The starting design is a 71-residue minibinder that rests a strand and two helices against its target, an Activator of Hsp90 ATPase homologue 1/2-like C-terminal domain-containing protein.

Target sequence: MKADLRFDFLVDMQKSSLTVRREFAAKRQLVWDCHTKRELLDQWFAPKPLTTKTKHMEFKEGGYWHYAMITPDGESFWSRLDYQKINPIDGYAALDAFSDEAGAVNPDMPRARWDVTFTDAKERTLVTTVVLYNSPEDVQKVIDMGMKDGMTSTMERLDELLLALAGRDALA

Starting design: MSRKVKRKLYIKDGKSYIVELDDDMTFAEIKKEMRRVLKENGVPESLFNSPLFYKSLPGAYASLQSRRRRR

Modelled complex:
């Protein structure tokens, strides 16, 4: 099929940041919903073979998303996003963190700032994600841990979900 | 024939370890090999469940799957 979807993964060590630009074959409202509704996030957010389970989600400024990624053998590790700015359908900013099951931020681990924006590209949506870390060393660690390939896996899961949702809408 | 891939494994104490993985390893095999390397290097078992260890597993798996697809 014609899936030449844009994917850029750009590192800026001077700013201690990563920029990911990824095109999705869906209109902006649907792509936005997939990033902002727990029942949709649970279907794509974890890279294979992990799954996602939301424990709490309040999508508003000052709210947070608290979730686990679950391994195939049933182990859970917890994270949260604390939403700082929300421009509906245009973008949001959040602080990520490792957490425990109760939702307490892990003080021994760094947090990164995520700025996610959604722009129209005709019948497609371009999602631009800028992740700001505390240091260039933190950027190098996430690259070494396979962040690019991990994000590729999750974004392909989102492609699959978007295709399934489009088919569901056509039948409705 | 599988190919070997070297990766850095980070843990809480700020050190990293080189882990050599075959590109056809399953998720469970990668987890086991990473823990074997930590144990071989005298890392306390209390650090085997660090968040950095668990963050490294899906990235490593995705990287090996990507290399297999290119073959």
């Amino acid at each position: 099929m014609k899936a030449d979807l844009r994917f850029d993964f750009l590192v800026d060590m001077q700013k201690s940041s990563l920029t990911v630009r990824r095109e999705f074959a869906a209109k902006r409202q649907l792509v936005w919903d997939c990033h902002t509704k727990r029942e949709l996030l649970d279907q794509w957010f974890a890279p294979k073979p992990l799954t996602t389970k939301t424990k709490h989600m309040e999508f508003k400024e000052g709210g947070y998303w608290h979730y686990a990624m679950i391994t195939p053998d049933g182990e859970s590790f917890w994270s949260r996003l604390d939403y700082q700015k929300i421009n509906p359908i245009d973008g949001y900013a959040a602080l990520d963190a490792f957490s425990d099951e109760a939702g307490a931020v892990n003080p021994d681990m760094p947090r990164a700032r995520w700025d996610v924006t959604f722009t129209d590209a005709k019948e497609r949506t371009l999602v631009t994600t800028v992740v700001l870390y505390n240091s260039p060393e933190d950027v190098q660690k996430v690259i070494d841990m396979g962040m690019k390939d991990g994000m590729t896996s999750t974004m392909e899961r989102l492609d699959e979900l978007l295709l399934a949702l489009a088919g569901r809408d056509a039948l409705a | 024939m599988s190919r070997k891939v070297k990766r850095k494994l980070y843990i809480k104490d700020g050190k990293s370890y080189i882990v050599e993985l075959d590109d056809d390893m399953t998720f469970a095999e990668i987890k086991k090999e990473m823990r074997r390397v930590l144990k071989e290097n005298g890392v306390p078992e209390s650090l085997f469940n660090s968040p950095l260890f668990y963050k490294s597993l899906p990235g490593a798996y995705a990287s090996l799957q990507s290399r297999r697809r290119r073959r």

On the binder's strand, Arg7, Lys8 and Tyr10 meet the target helix bearing Lys141, Asp144 and Met145. In the first binder helix, Phe27 lies against target Pro49, Leu50, Thr71 and Pro72, while Lys31 pairs with target Asp73 and Glu75. The second helix covers nonpolar target residues, including Phe77, Phe98, Met109 and Met145, then reaches the target's acidic Asp149 and Glu156.

All structures and effects here are computed predictions rather than measurements, and real binding may differ. Each step alters binder residues in the running best, initially the starting design, and is judged against it.

Arg7Phe with Leu57Ile is predicted to be harmless, though no improvement. Phenylalanine cannot make arginine's hydrogen bonds to the backbone of target Asp144 and Met145, but a new salt bridge from binder Lys12 to target Asp108 may compensate. Binder position 57 has no lasting contact either way.

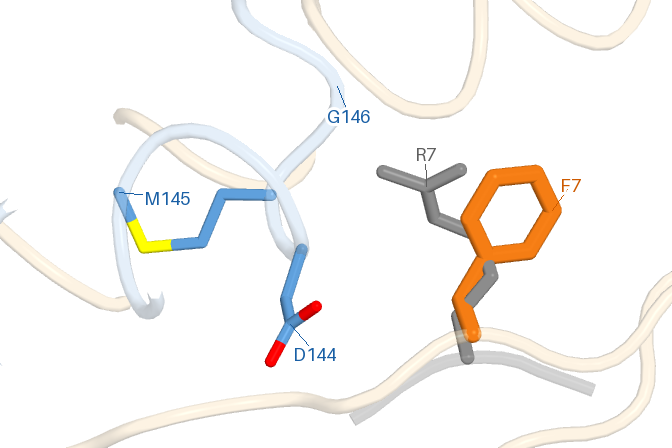
Arg7Phe, with the old side chain gray, the new one orange, and target Asp144, Met145 and Gly146 blue. In every panel, a dashed line is a polar contact in that particular model; the text follows the consensus of the predictions, so the two can differ.

For Arg7Tyr, Lys31Arg and Lys55Arg together, the predicted effect is neutral. The tyrosine keeps a hydrogen bond to the backbone of target Met145. The arginines preserve the lysines' charge and target partners, Asp73 and Glu75 for position 31 and Phe98 and Met145 for position 55, which probably explains the small difference.

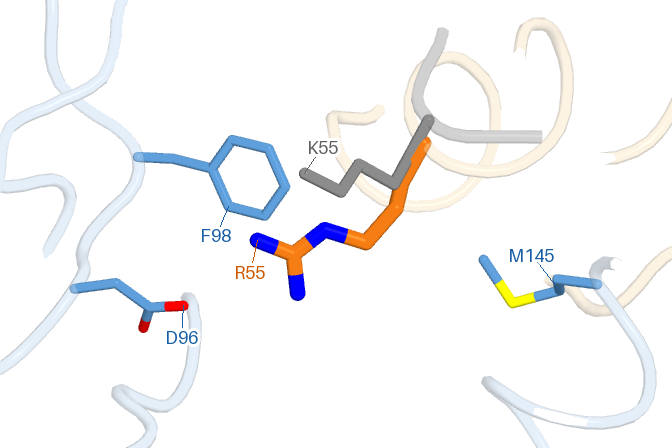
Lys55Arg beside target Asp96, Phe98 and Met145.

Ser56Tyr with Tyr61Ile is computed to be strongly unfavorable. Binder Ser56 only grazes target Met145, while Tyr61 rests on target Lys48 and Pro49. The variant cannot be placed reliably, so crowding by the larger residue at 56 is only a guess.

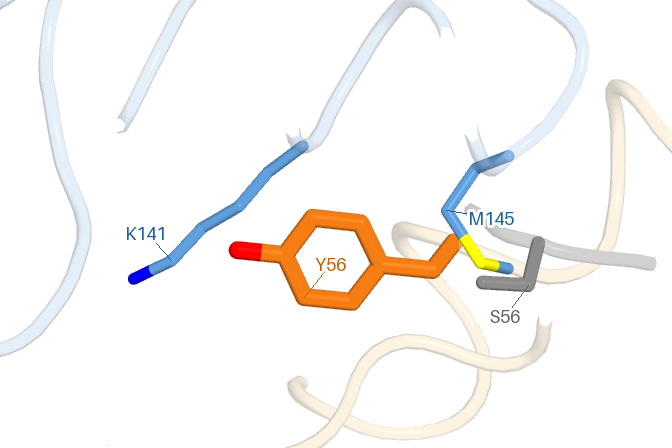
Ser56Tyr near target Lys141 and Met145.

Tyr10Ile and Lys55Leu are together predicted to weaken binding. Isoleucine loses tyrosine's hydrogen bond to target Asp144 and its contact with Lys141, whereas leucine still meets target Phe98 and Met145. Binder Ser63 also stops hydrogen bonding to target Asp149, so lost polar contacts are a plausible cause.

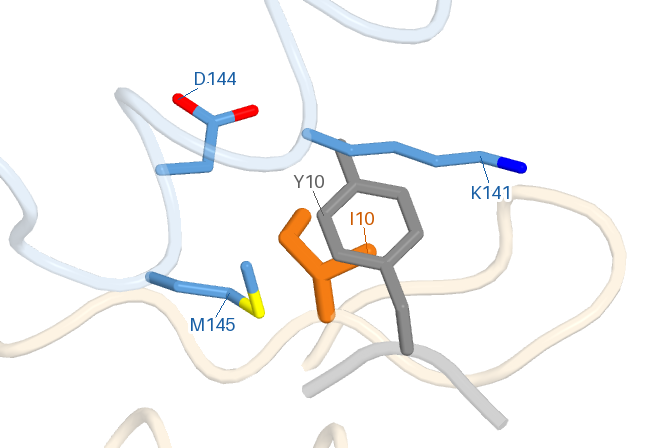
Tyr10Ile with target Lys141, Asp144 and Met145.

Combining Phe27Leu with Leu52Trp is expected to hurt. Of the target patch under the phenylalanine ring, leucine reaches only Thr71. Tryptophan keeps target Met145 and trades Met109 for Pro110, Asp138, Lys141 and Val142. That broader, partly charged surface may be a poor exchange for the nonpolar packing lost.

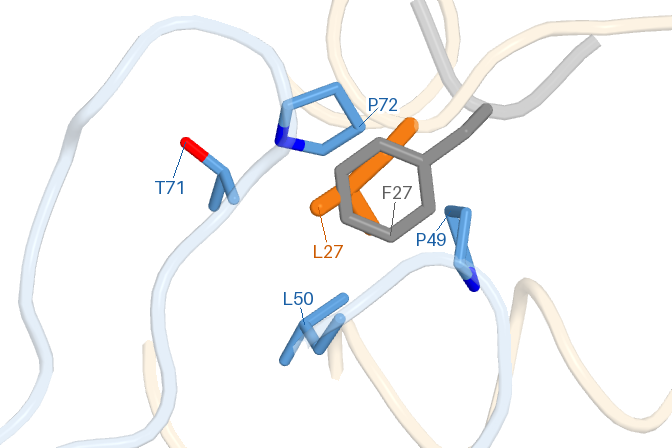
Phe27Leu among target Pro49, Leu50, Thr71 and Pro72.

With Ser56Leu, Tyr61Trp and Ser63Tyr, the predicted effect is strongly negative. The original residues lie by target Met145, Lys48, Pro49 and Asp149, but no dependable pose emerges for their replacements. All three are larger, so the helix may no longer fit.

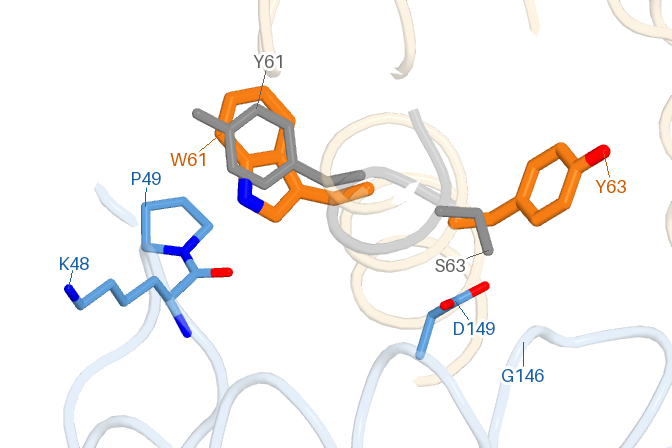
Tyr61Trp and Ser63Tyr, laid onto the earlier design's pose, with target Lys48, Pro49 and Asp149.

Tyr54Phe with Ser63Thr is predicted to strengthen binding, and both changes enter the running best. Phenylalanine gives up tyrosine's hydrogen bond and packing with target Glu75 but stays on Phe77. Threonine retains serine's hydrogen bond and packing with target Asp149. A less polar ring may suit its aromatic neighbor, though the contacts neither explain the gain nor assign it to one change.

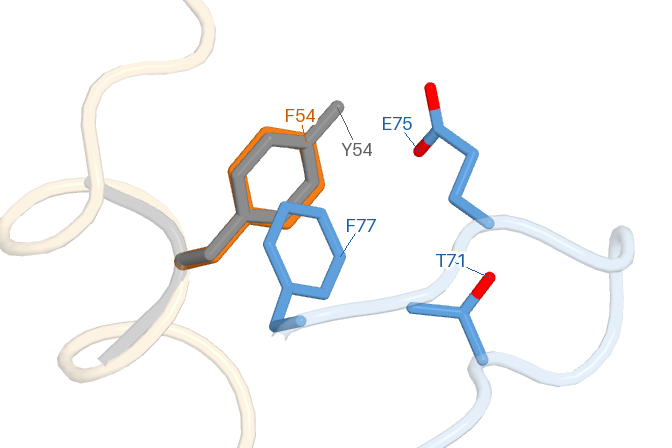
Tyr54Phe next to target Thr71, Glu75 and Phe77.

Lys12Gly with Pro51Trp is expected to hurt greatly. In the running best, binder Lys12 forms a salt bridge with target Asp108; glycine removes it and generally favors strands less. Tryptophan shifts position 51 from target Phe98 and Met109 to Phe77 and Phe98, where its bulk may be hard to accommodate.

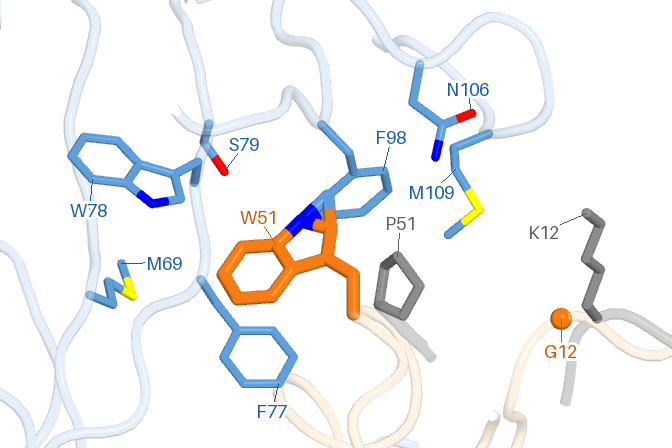
Pro51Trp and Lys12Gly, with target residues including Phe77, Phe98 and Met109.

The step combining Lys55Glu, Tyr61Phe and Thr63Asp is computed to be highly unfavorable. Binder positions 55 and 61 keep their packing partners. At 63, however, a hydrogen bond donor to target Asp149 becomes a negative charge beside it, making repulsion a likely contributor.

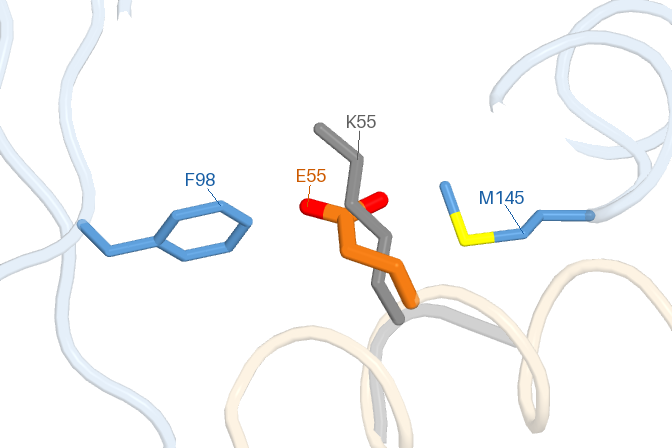
Lys55Glu alongside target Phe98 and Met145.

Lys12Thr and Ala62Glu are predicted to weaken binding substantially. The salt bridge to target Asp108 disappears. Where alanine simply touches target Asp149, glutamate extends to Ser153 and approaches Glu156, probably meeting repulsion in this acidic patch. Neighboring binder Tyr61 and Thr63 also lose some packing.

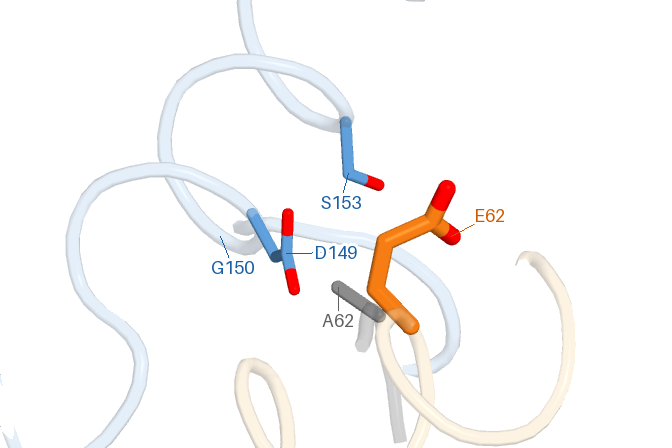
Ala62Glu with target Asp149, Gly150 and Ser153.

Phe54Gln with Tyr61Gly is predicted to be very harmful. The rings that rest on target Phe77 and on Lys48 and Pro49 are both removed, and glycine tends to destabilize helices. Either could matter, but the pose is too uncertain to reveal new contacts.

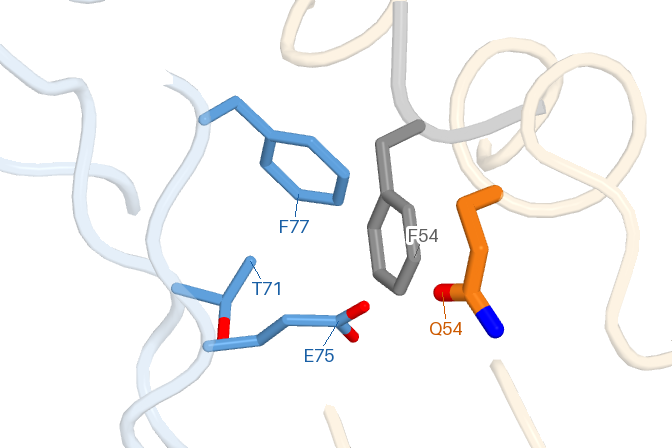
Phe54Gln near target Thr71, Glu75 and Phe77.

For Tyr10His with Lys12Arg, the predicted effect is sharply negative. Histidine keeps tyrosine's contacts with target Lys141 and Asp144, including the hydrogen bond, while arginine fails to keep the bridge to target Asp108. These modest differences do not readily explain so large a drop.

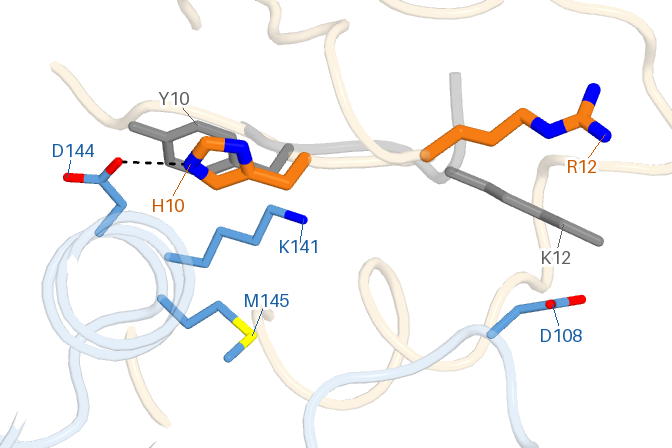
Tyr10His and Lys12Arg with target Asp108, Lys141, Asp144 and Met145.

Phe54Tyr, Pro58Ile and Tyr61Ala are together expected to make little difference, and the running best stands. Tyrosine regains the hydrogen bond to target Glu75, and isoleucine covers target Pro47 and Leu50 as proline does. Alanine loses contact with target Lys48 and Pro49, suggesting that the ring at 61 is dispensable here, although a new salt bridge from binder Lys8 to target Asp144 may offset a cost.

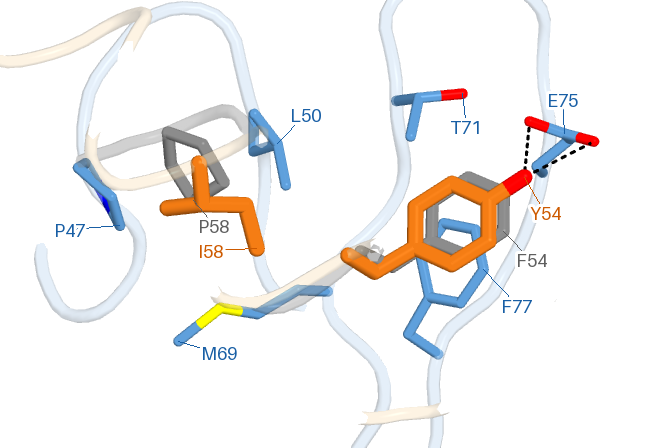
Phe54Tyr and Pro58Ile, with target residues including Pro47, Leu50, Glu75 and Phe77.

Arg7Tyr, Phe54Asn and Ala62Phe are computed to be very unfavorable. Tyrosine keeps the backbone hydrogen bond to target Met145 but not Asp144, and asparagine offers target Phe77 a small polar group instead of a ring. The new phenylalanine spreads beyond target Asp149 to Pro47, Leu50 and Gly150. Meanwhile binder Lys31 and Arg35 lose bridges to target Asp73 and Glu75 respectively, perhaps because the binder shifts.

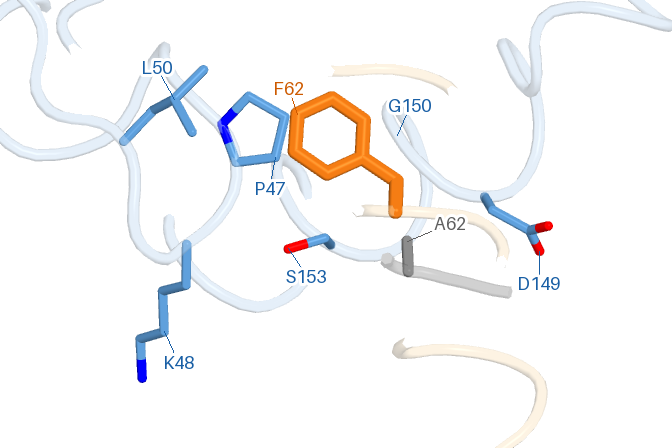
Ala62Phe amid target residues including Pro47, Leu50, Asp149 and Gly150.

Pairing Pro51Ala with Thr63Glu is expected to hurt considerably. Alanine loses proline's packing against target Phe98 and Met109, and binder Leu52 parts from target Met145. Glutamate, like aspartate earlier, replaces the hydrogen bond to target Asp149 with a like charge. Both changes plausibly contribute.

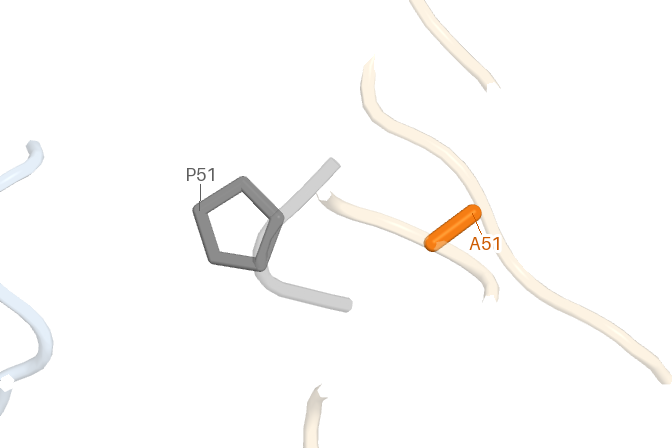
Pro51Ala, with the old binder laid onto the new pose.

Lys55Ile with Ala62Met is predicted to weaken binding greatly. Isoleucine retains target Phe98 and Met145. Methionine reaches past target Asp149 to Lys48 and Ser153, while binder Thr63 loses its packing on that aspartate. Three chemically different enlargements at 62 have now accompanied large losses, suggesting limited room, though none is tested alone.

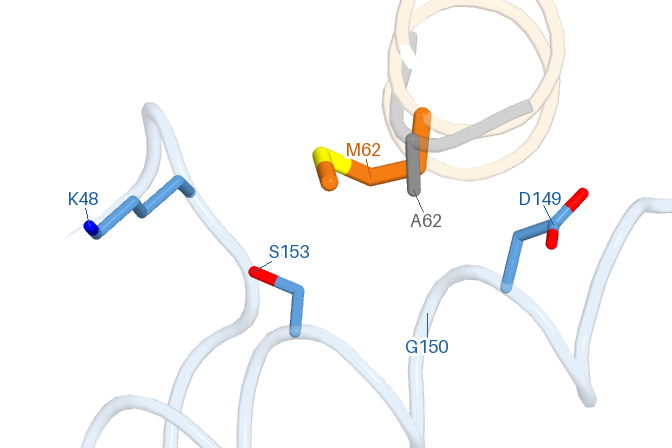
Ala62Met beside target Lys48, Asp149, Gly150 and Ser153.

With Arg3Glu, Lys12Thr and Pro58Ala, the predicted effect is positive, and all three join the running best. Binder position 3 has no persistent contact before or after, threonine drops the bridge to target Asp108, and alanine only brushes proline's target partners, Pro47 and Leu50. The gains appear elsewhere: binder Lys8 pairs with target Asp144, Tyr10 touches target Met145, and Lys31 rests against target Glu75. The binder may settle differently, and the lost bridge alone seems unlikely to explain the earlier setbacks involving position 12.

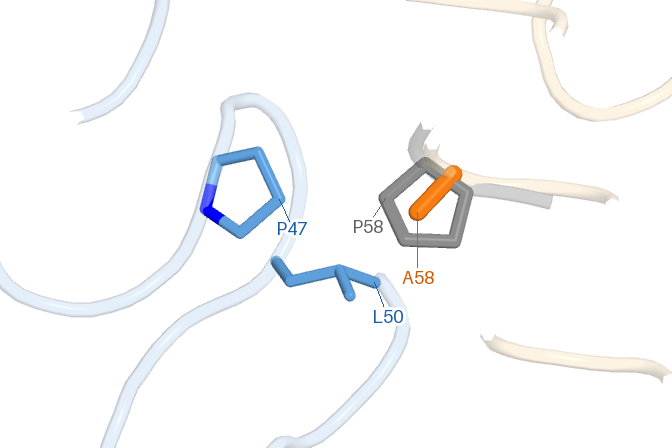
Pro58Ala next to target Pro47 and Leu50.

This design is the overall best. It carries Arg3Glu, Lys12Thr, Tyr54Phe, Pro58Ala and Ser63Thr, is computed to be far more favorable than the start, and has a confidently predicted interface.

Final design: MSEKVKRKLYITDGKSYIVELDDDMTFAEIKKEMRRVLKENGVPESLFNSPLFFKSLAGAYATLQSRRRRR

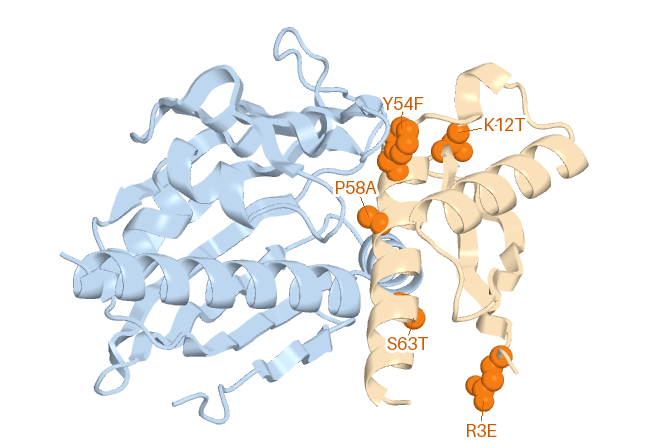
The final complex, with the target pale blue, the binder pale orange, and side chains that differ from the start as orange spheres.

Against this target, the predictions favor a nonpolar center with complementary polar edges. Binder Pro51, Leu52 and Phe54, together with Lys55, cover target Phe77, Phe98, Met109 and Met145, while the ring of binder Phe27 spans the patch around target Pro49 and Pro72. At the edges, they favor positive binder residues facing target acids: Lys8 at Asp144, Lys31 and Arg35 around Asp73 and Glu75, and Arg69 at Glu156. Binder Arg7 and Tyr10 add hydrogen bonds around target Asp144, and a small Ala62 and hydroxyl-bearing Thr63 suit target Asp149.

Binder positions 7, 12, 58 and 61 accept some substitutions, depending on what accompanies them. Because the changes always come in groups, rules for single positions remain inferences. With that caution, the predictions favor avoiding acids at binder positions 62 and 63, bulky side chains at 56 and 62, replacement of Pro51 or Tyr10, and loss of the aromatic rings at 27 and 54.